The binder covered a surface of a deazaflavin-dependent oxidoreductase of the nitroreductase family, from Protaetiibacter, made up of two helical stretches and the strands and loops beside them. Every structure and outcome here came from computation, with no binding measured.

Target sequence: MGFTPLPSGTYGAKQPTNRGIEGIITRYLVRQARKPRKPGSRNGAAVLALTTIGRKTGLERTNPVGYMEDGDGWLITASAAGGRYHPAWYYNLAENPDKAYIEVGGERIDVVATQLEPEEAERRFAEIIETSNRMTRRTLLGYRASTDRRIPILRLERA

Starting binder, a 64-residue minibinder: MEFDFSDEEIRKLIEGLKEVIGSIEDEEIREEELREFREAIKSQDPKKVVKFVLKRLILLYLFR

Structure prediction before any mutation:
């Protein structure tokens, strides 16, 4: 059962359009997500590889996504680099929240996504910012300042 | 941090980062990023430059 997407913003940061580097960075980040994590390692910019079903194509799409651990689940943010529009994977999950898996710390895990209610999403976004390292915090604060779009927060749970 | 990139890929990453920094709307953040970028370039250490570039581009695409 899907969830209702939040509305887009009325303004936001211009998105990078250099497709030449997107593939390079994506490949690198997916490789990082597939590596085993060192014991005791923590950071606010930890990466997972999220695979969703494209709602228009029906094909798998894999995106590297930053996350915060939340009990036995994970929180992910639809920040879209401060853009006006939500990322495509957010809409894929809204339509098919139980047709997704993540790759994190060398494991592949089927997941189900739920969208946090707006007030909780705002609190958890602030928490992610506050617990992140300096560079990540600065980046997320910049993204938040760039748009009036409410940033969706999704919780991923093992299926 | 492993560097699997060709010289051309590194050049593309550097140019991409210049574009990203230039598009930052907050002047204080943009100027700080430019300062750090210049310091990394002044080091003349290719590994240091690549690490800087990756850290910045990773955040953009990680929270995209």
């Amino acid at each position: 059962m899907g969830f209702t997407p939040l509305p887009s913003g009325t303004y936001g940061a211009k998105q990078p359009t250099n497709r030449g580097i997107e593939g390079i960075i994506t490949r690198y980040l997916v490789r990082q997500a597939r590596k085993p994590r060192k014991p005791g390692s923590r950071n606010g910019a930890a990466v997972l590889a999220l695979t969703t079903i494209g709602r228009k194509t029906g094909l798998e799409r894999t995106n590297p996504v930053g996350y915060m651990e939340d009990g036995d689940g994970w929180l992910i943010t639809a920040s879209a680099a401060g853009g006006r529009y939500h990322p495509a994977w957010y809409y894929n999950l809204a339509e098919n929240p139980d047709k997704a898996y993540i790759e994190v710390g060398g494991e592949r895990i089927d997941v189900v996504a739920t969208q946090l209610e707006p007030e909780e999403a705002e609190r958890r976004f602030a928490e992610i910012i506050e617990t992140s390292n300096r560079m990540t915090r600065r980046t997320l604060l910049g993204y938040r300042a760039s748009t009036d779009r409410r940033i969706p927060i999704l919780r991923l749970e093992r299926a | 941090m492993e560097f699997d990139f060709s010289d051309e890929e590194i050049r593309k990453l550097i140019e991409g980062l210049k574009e990203v920094i230039g598009s930052i709307e907050d002047e204080e953040i943009r100027e700080e990023e430019l300062r750090e970028f210049r310091e990394a370039i002044k080091s003349q250490d290719p590994k240091k430059v690549v690490k800087f570039v990756l850290k910045r581009l990773i955040l953009l695409y990680l929270f995209r």

The starting design was the first incumbent. Each new design was built on the incumbent and compared with it, and substitutions always refer to the binder.

Design 1, L54A/R56A, ranked lower. In the binder's third helix, L54 had lain against target Y28, and R56 against target M135, near the like charge of target R138. No reliable pose emerged, so the lost side-chain packing may have outweighed any relief from repulsion.

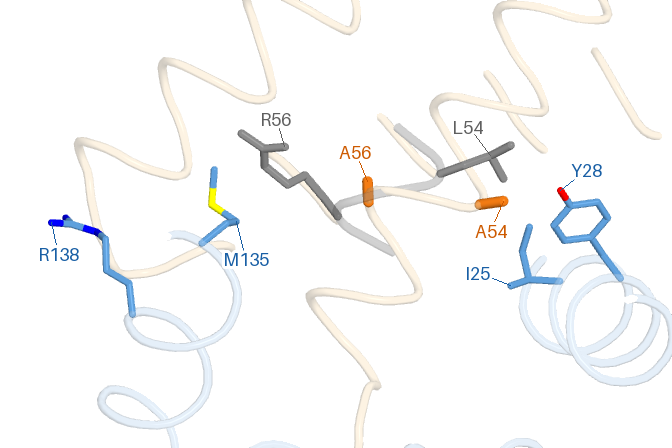
L54A/R56A near target Y28, M135 and R138, with old side chains gray, new ones orange and target residues blue, as in all close-ups. Here and below, any dashes link polar atoms that lie close in one sampled model; the text goes by what most predictions agree on, which may be fewer bonds.

Design 2, E36D/L62V/R64N, ranked level with the incumbent and was not kept. The shorter D36 gave up salt bridges to target R134 and R138, and N64 gave up one to target E22. V62 kept the backbone hydrogen bond to target G66 and touched target L29 and V47. Those salt bridges appeared dispensable in this combination.

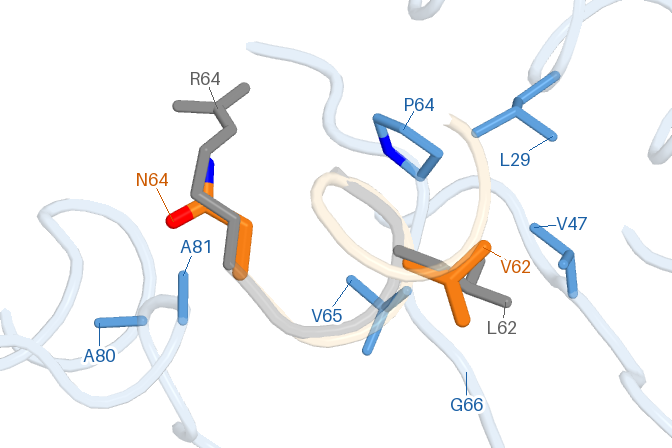
L62V/R64N with target L29, V47 and P64 to G66.

Design 3, L13K/I29L/K55I, brought a large predicted loss and could not be placed with confidence. L13, in the first helix, had nestled among target I21, I24 and I25, an unwelcoming place for a charge. That was a plausible cause, though K55 had also touched target M135.

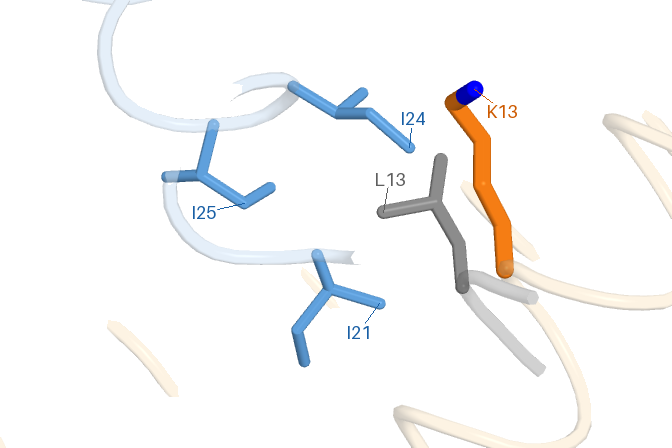
L13K laid onto the earlier design's pose, beside target I21, I24 and I25.

Design 4, L13Y/L54F/L57V/L62T, ranked far lower, with no dependable pose. It changed the leucines facing the target's isoleucine patch, Y28 and the strands around V47 all at once. Altered shape and added polarity could both have disturbed the fit.

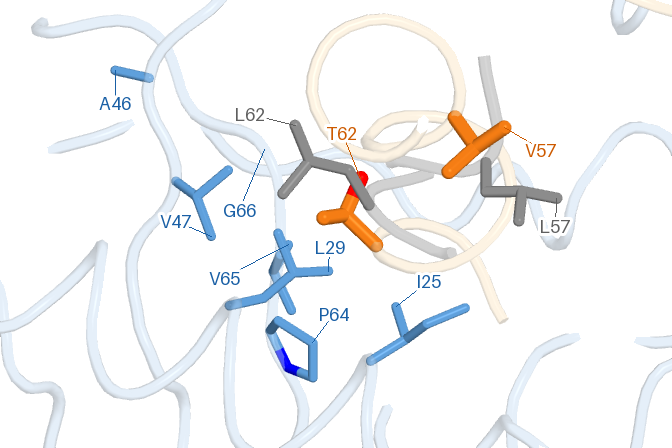
L62T and L57V with target I25, L29, V47 and P64 to G66.

For design 5, E9W/L62Q, the predicted loss was large and the pose unresolved. Tryptophan could not preserve the salt bridge from E9 to target R27, and glutamine put a polar amide where L62 had met target V47, P64 and V65.

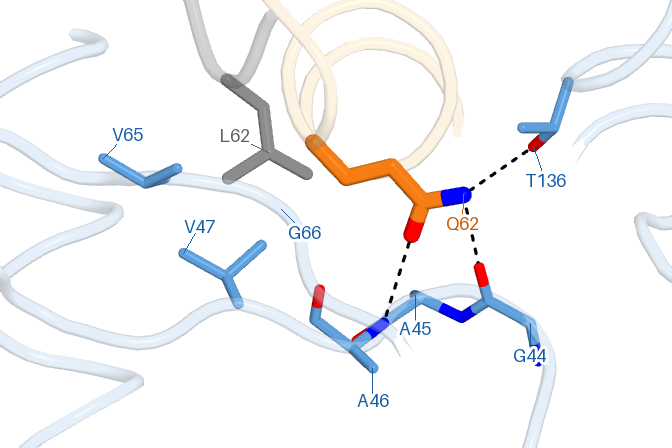
L62Q with target A45, V47, V65 and G66.

Design 6, I14V/I58V/Y61I/F63Y, ranked lower. I58 had touched target Y28 and L29, Y61 target I21, E22 and I25, and F63 target G66, T136, L140 and Y143. I14 had no steady contact. Without a trustworthy pose, the loss could not be traced to any one change.

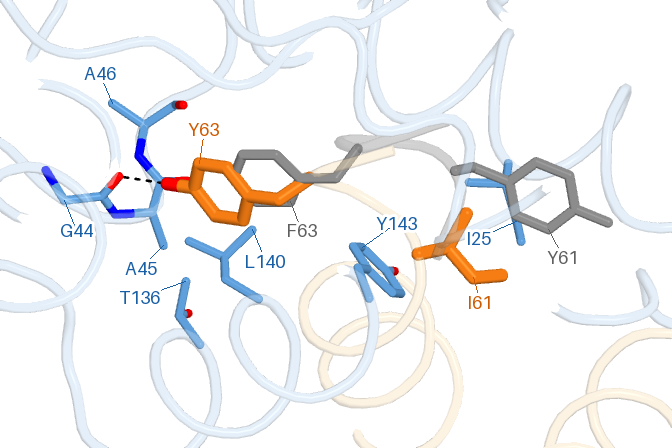
F63Y and Y61I with target I25, T136, L140 and Y143.

Design 7, Y61V/R64K, gave a predicted gain and became the incumbent. The smaller V61 left target I21 and E22, stayed on I25 and picked up L29 and P64. At the C-terminus, K64 kept the salt bridge to target E22 and also lay against it. A compact branched side chain may have seated the end of the helix better, though the two substitutions were not separated.

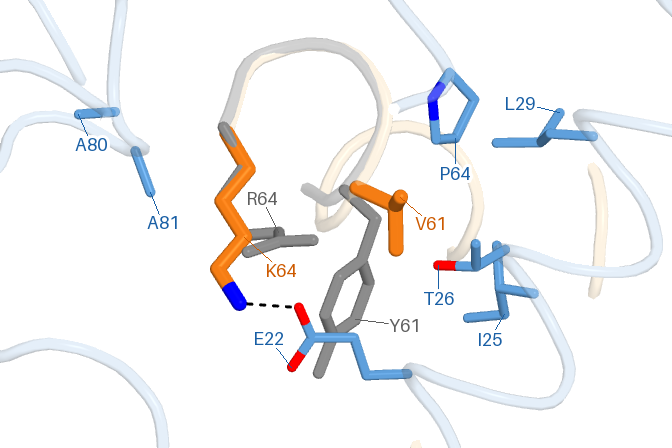
Y61V/R64K with target E22, I25, L29 and P64.

Design 8, L13M/R56F/L57M/L62Y, fell far down the ranking and had no convincing pose. Flexible methionines replaced the leucines on target I21 and I25, and rings replaced R56 on target M135 and L62 beside target G66. Hydrophobic character alone was apparently not enough.

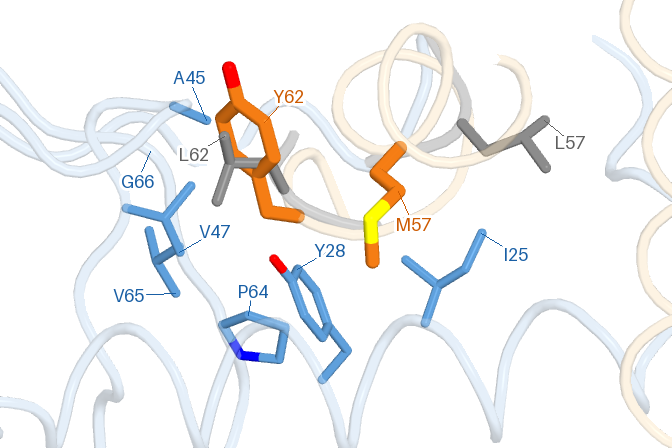
L62Y and L57M with target I25, Y28, V47 and P64 to G66.

A large predicted loss accompanied design 9, E9N/E19L, whose placement was uncertain. E19 had only grazed target N18, whereas E9 had lain on target I24 and paired with R27. As in design 5, losing that glutamate was a reasonable suspect.

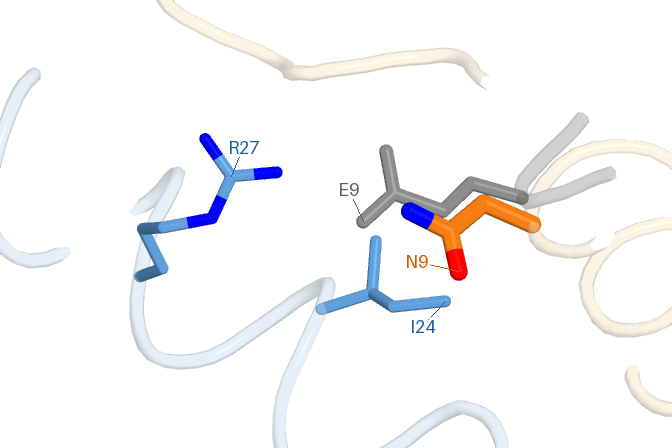
E9N laid onto the earlier design's pose, beside target I24 and R27.

Design 10, F5L/V61F/K64R, ranked lower. In the N-terminal loop, L5 still reached target Y28 but lost I24. F61 returned to the contacts tyrosine had made, target I21, E22 and I25, leaving L29 and P64, while R64 kept the salt bridge. This fitted a preference for valine over a ring at 61, although the smaller residue at 5 could also have contributed.

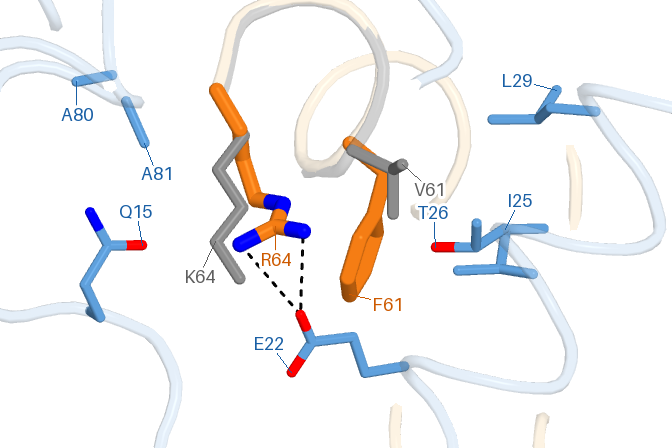
K64R and V61F with target E22, I25 and L29.

Design 11, K12R/K51E/L62I, ranked higher and took over as incumbent. R12 rested on target I24 as lysine had, and position 51 still made no steady contact. I62 traded target L29 for P64 while keeping V47, V65 and the hydrogen bond to G66. Binder R56 also no longer sat near target R134. These modest shifts did not clearly explain the gain.

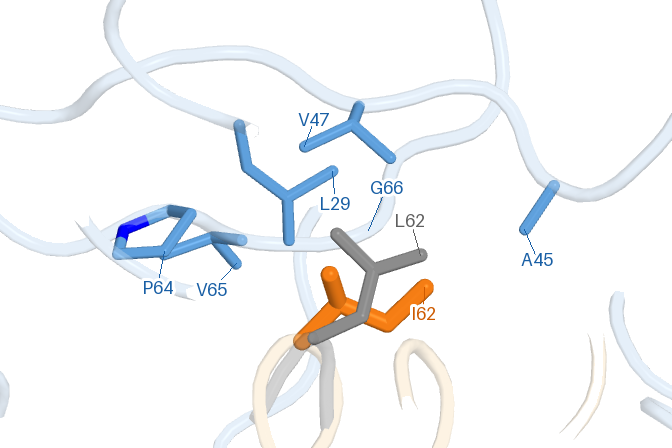
L62I with target L29, V47 and P64 to G66.

Design 12, E9W/L59Y/I62W, was a large predicted loss with no credible pose. It again removed the partner of target R27. It also put bulky rings where L59 had met target M135, T136 and T139 and where I62 had met the strands, possibly crowding both sites.

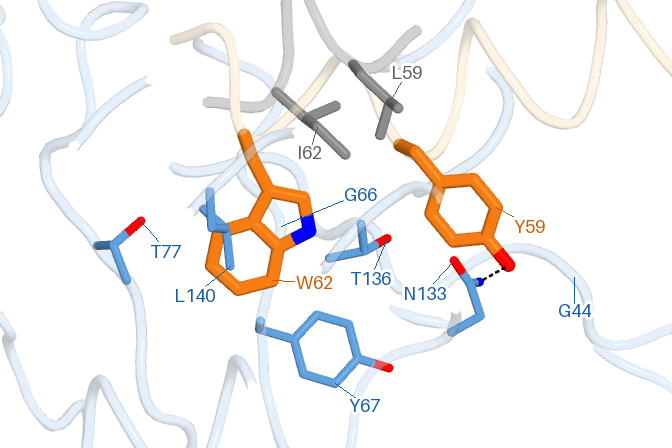
I62W and L59Y with target G66, Y67, T136 and L140.

Design 13, L13A/E33Y/L54P, ranked far below the incumbent and did not settle into a pose. Alanine offered little to the target's isoleucines, tyrosine removed the charge that had paired E33 with target R138, and proline risked distorting the helix opposite target Y28.

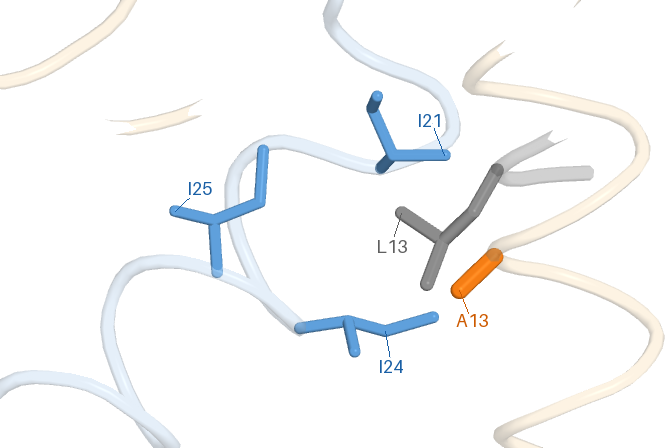
L13A with target I21, I24 and I25.

With design 14, E2M/L13Y/V20L/I62L, came a large predicted loss and an unreliable pose. E2 and V20 had been at the fringe of the interface, and leucine at 62 had served in earlier incumbents. Suspicion therefore fell on tyrosine at 13, a large, partly polar ring facing the target's isoleucines.

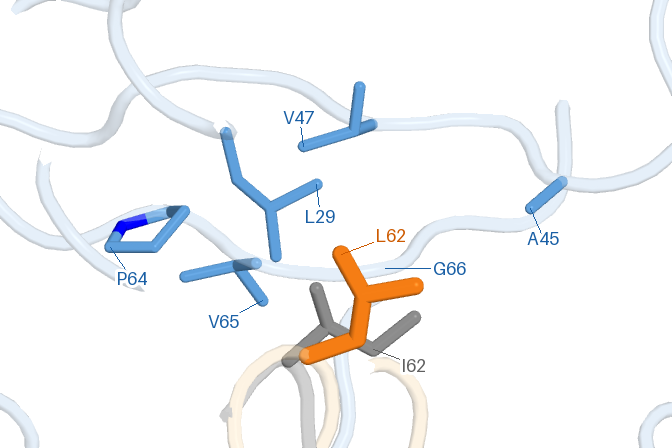
I62L with target V47 and P64 to G66.

Design 15, K55E/I58V/L59P/Y63 in place of F63, produced a predicted gain and became the incumbent. Y63 kept the contacts of phenylalanine, including backbone hydrogen bonds to target A80 and A81, and added packing on target T77 and a hydrogen bond involving S79. P59, despite proline's tendency to break helices, held leucine's contacts with target M135, T136 and T139. V58 stayed on target L29, and E55 only brushed M135. The added contacts of Y63 offered a possible explanation, but I58V and F63Y had both been in the lower-ranked design 6, so their effect evidently depended on the other residues.

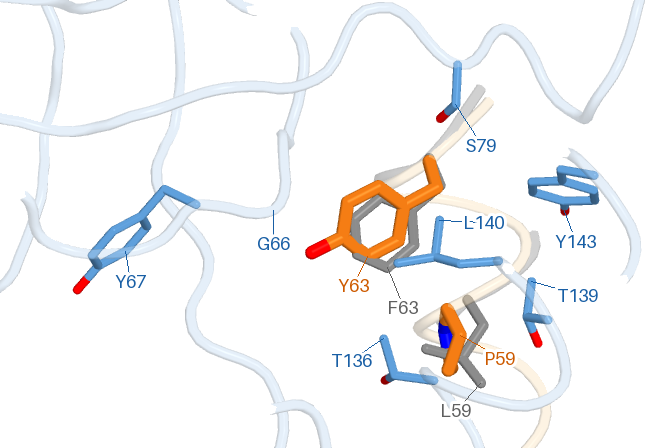
F63Y and L59P with target G66, S79, T136, T139, L140 and Y143.

Design 16, E33D/L54I/E55D/I62M, left the ranking essentially unchanged, and the incumbent stayed. D33 still paired with target R138, and I54 still met target Y28. M62 exchanged target P64 and V65 for A45 but kept V47 and the hydrogen bond to G66. Preserving the chemistry at each site seemed sufficient here.

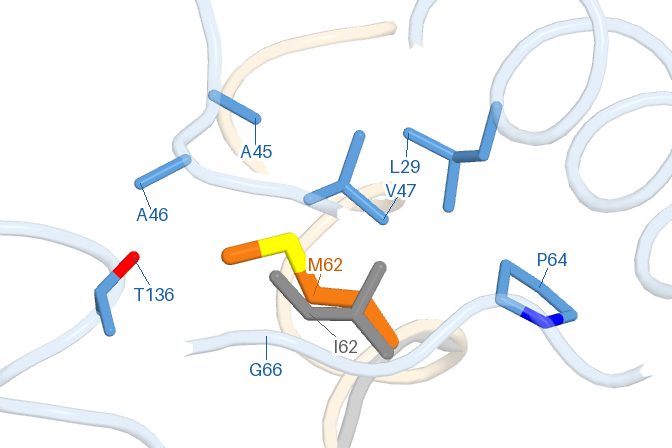
I62M with target A45, V47, P64 and G66.

Design 17, D7E/I29L/K64R, showed neither predicted gain nor loss and was set aside. Position 7 stayed clear of the target, binder L29 rested more fully on target R138, and R64 engaged target E22 as lysine had. This suggested that K64R and I29L had not driven the losses in designs 10 and 3.

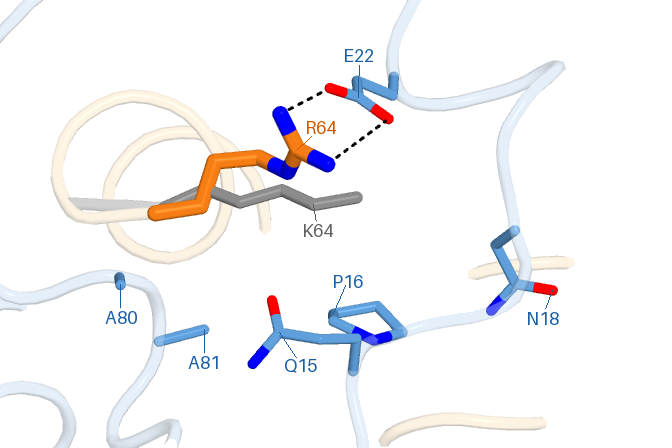
K64R with target N18, E22, A80 and A81.

Design 18, L13D/V58L/V61Y/Y63L, ranked far lower, and no firm pose was found. It set an acid against the target's isoleucines, enlarged the valines on target L29 and I25, and removed the ring lying among target T77, T136, L140 and Y143. Any of these could have contributed.

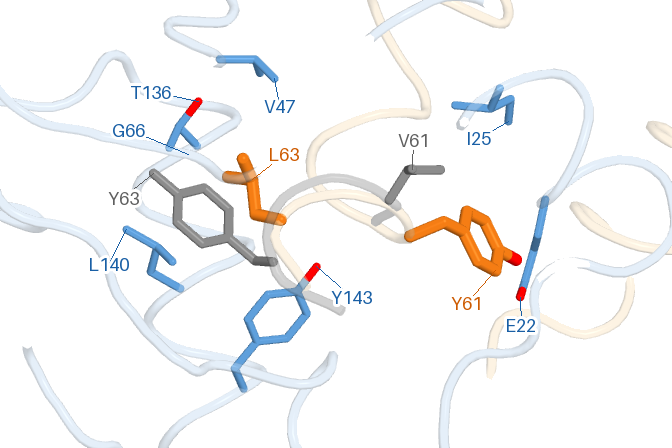
Y63L and V61Y with target E22, I25, T136, L140 and Y143.

Design 15 was the best overall, ranking far higher than the start with a confidently predicted interface. It carried K12R/K51E/K55E/I58V/L59P/Y61V/L62I/F63Y/R64K.

Final sequence: MEFDFSDEEIRRLIEGLKEVIGSIEDEEIREEELREFREAIKSQDPKKVVEFVLERLVPLVIYK

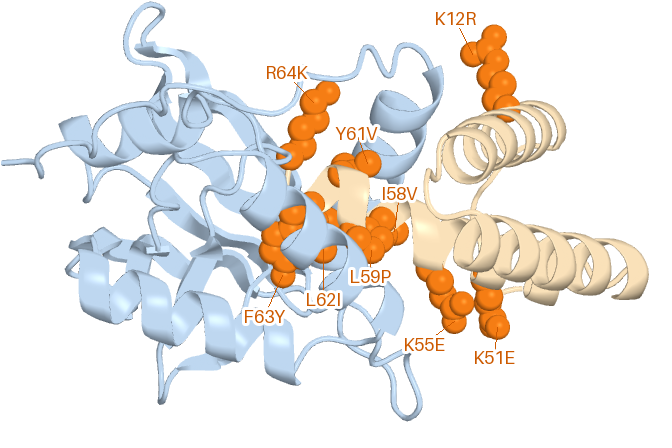
The final complex, with the target pale blue, the binder pale orange and side chains that differ from the start as orange spheres.

The predictions favored hydrophobic cover for the target helix bearing I21, I24, I25, Y28 and L29, supplied by binder F5, L13, L54, L57, V58 and V61. At the end of the third helix they favored proline or leucine at 59 against target M135, T136 and T139, and a nonaromatic hydrophobic residue at 62 on target V47, with its backbone bonded to G66. Position 63 suited an aromatic ring against target L140 and Y143, tyrosine in the best design. Around these, the favored charges were glutamate at 9 for target R27, an acid at 33 for R138, and lysine or arginine at 64 for E22.

The predictions argued against replacing L13 or E9, against polar or aromatic residues at 62, and against returning a ring to 61. Because every design combined several substitutions, these preferences remained inferences from recurring patterns.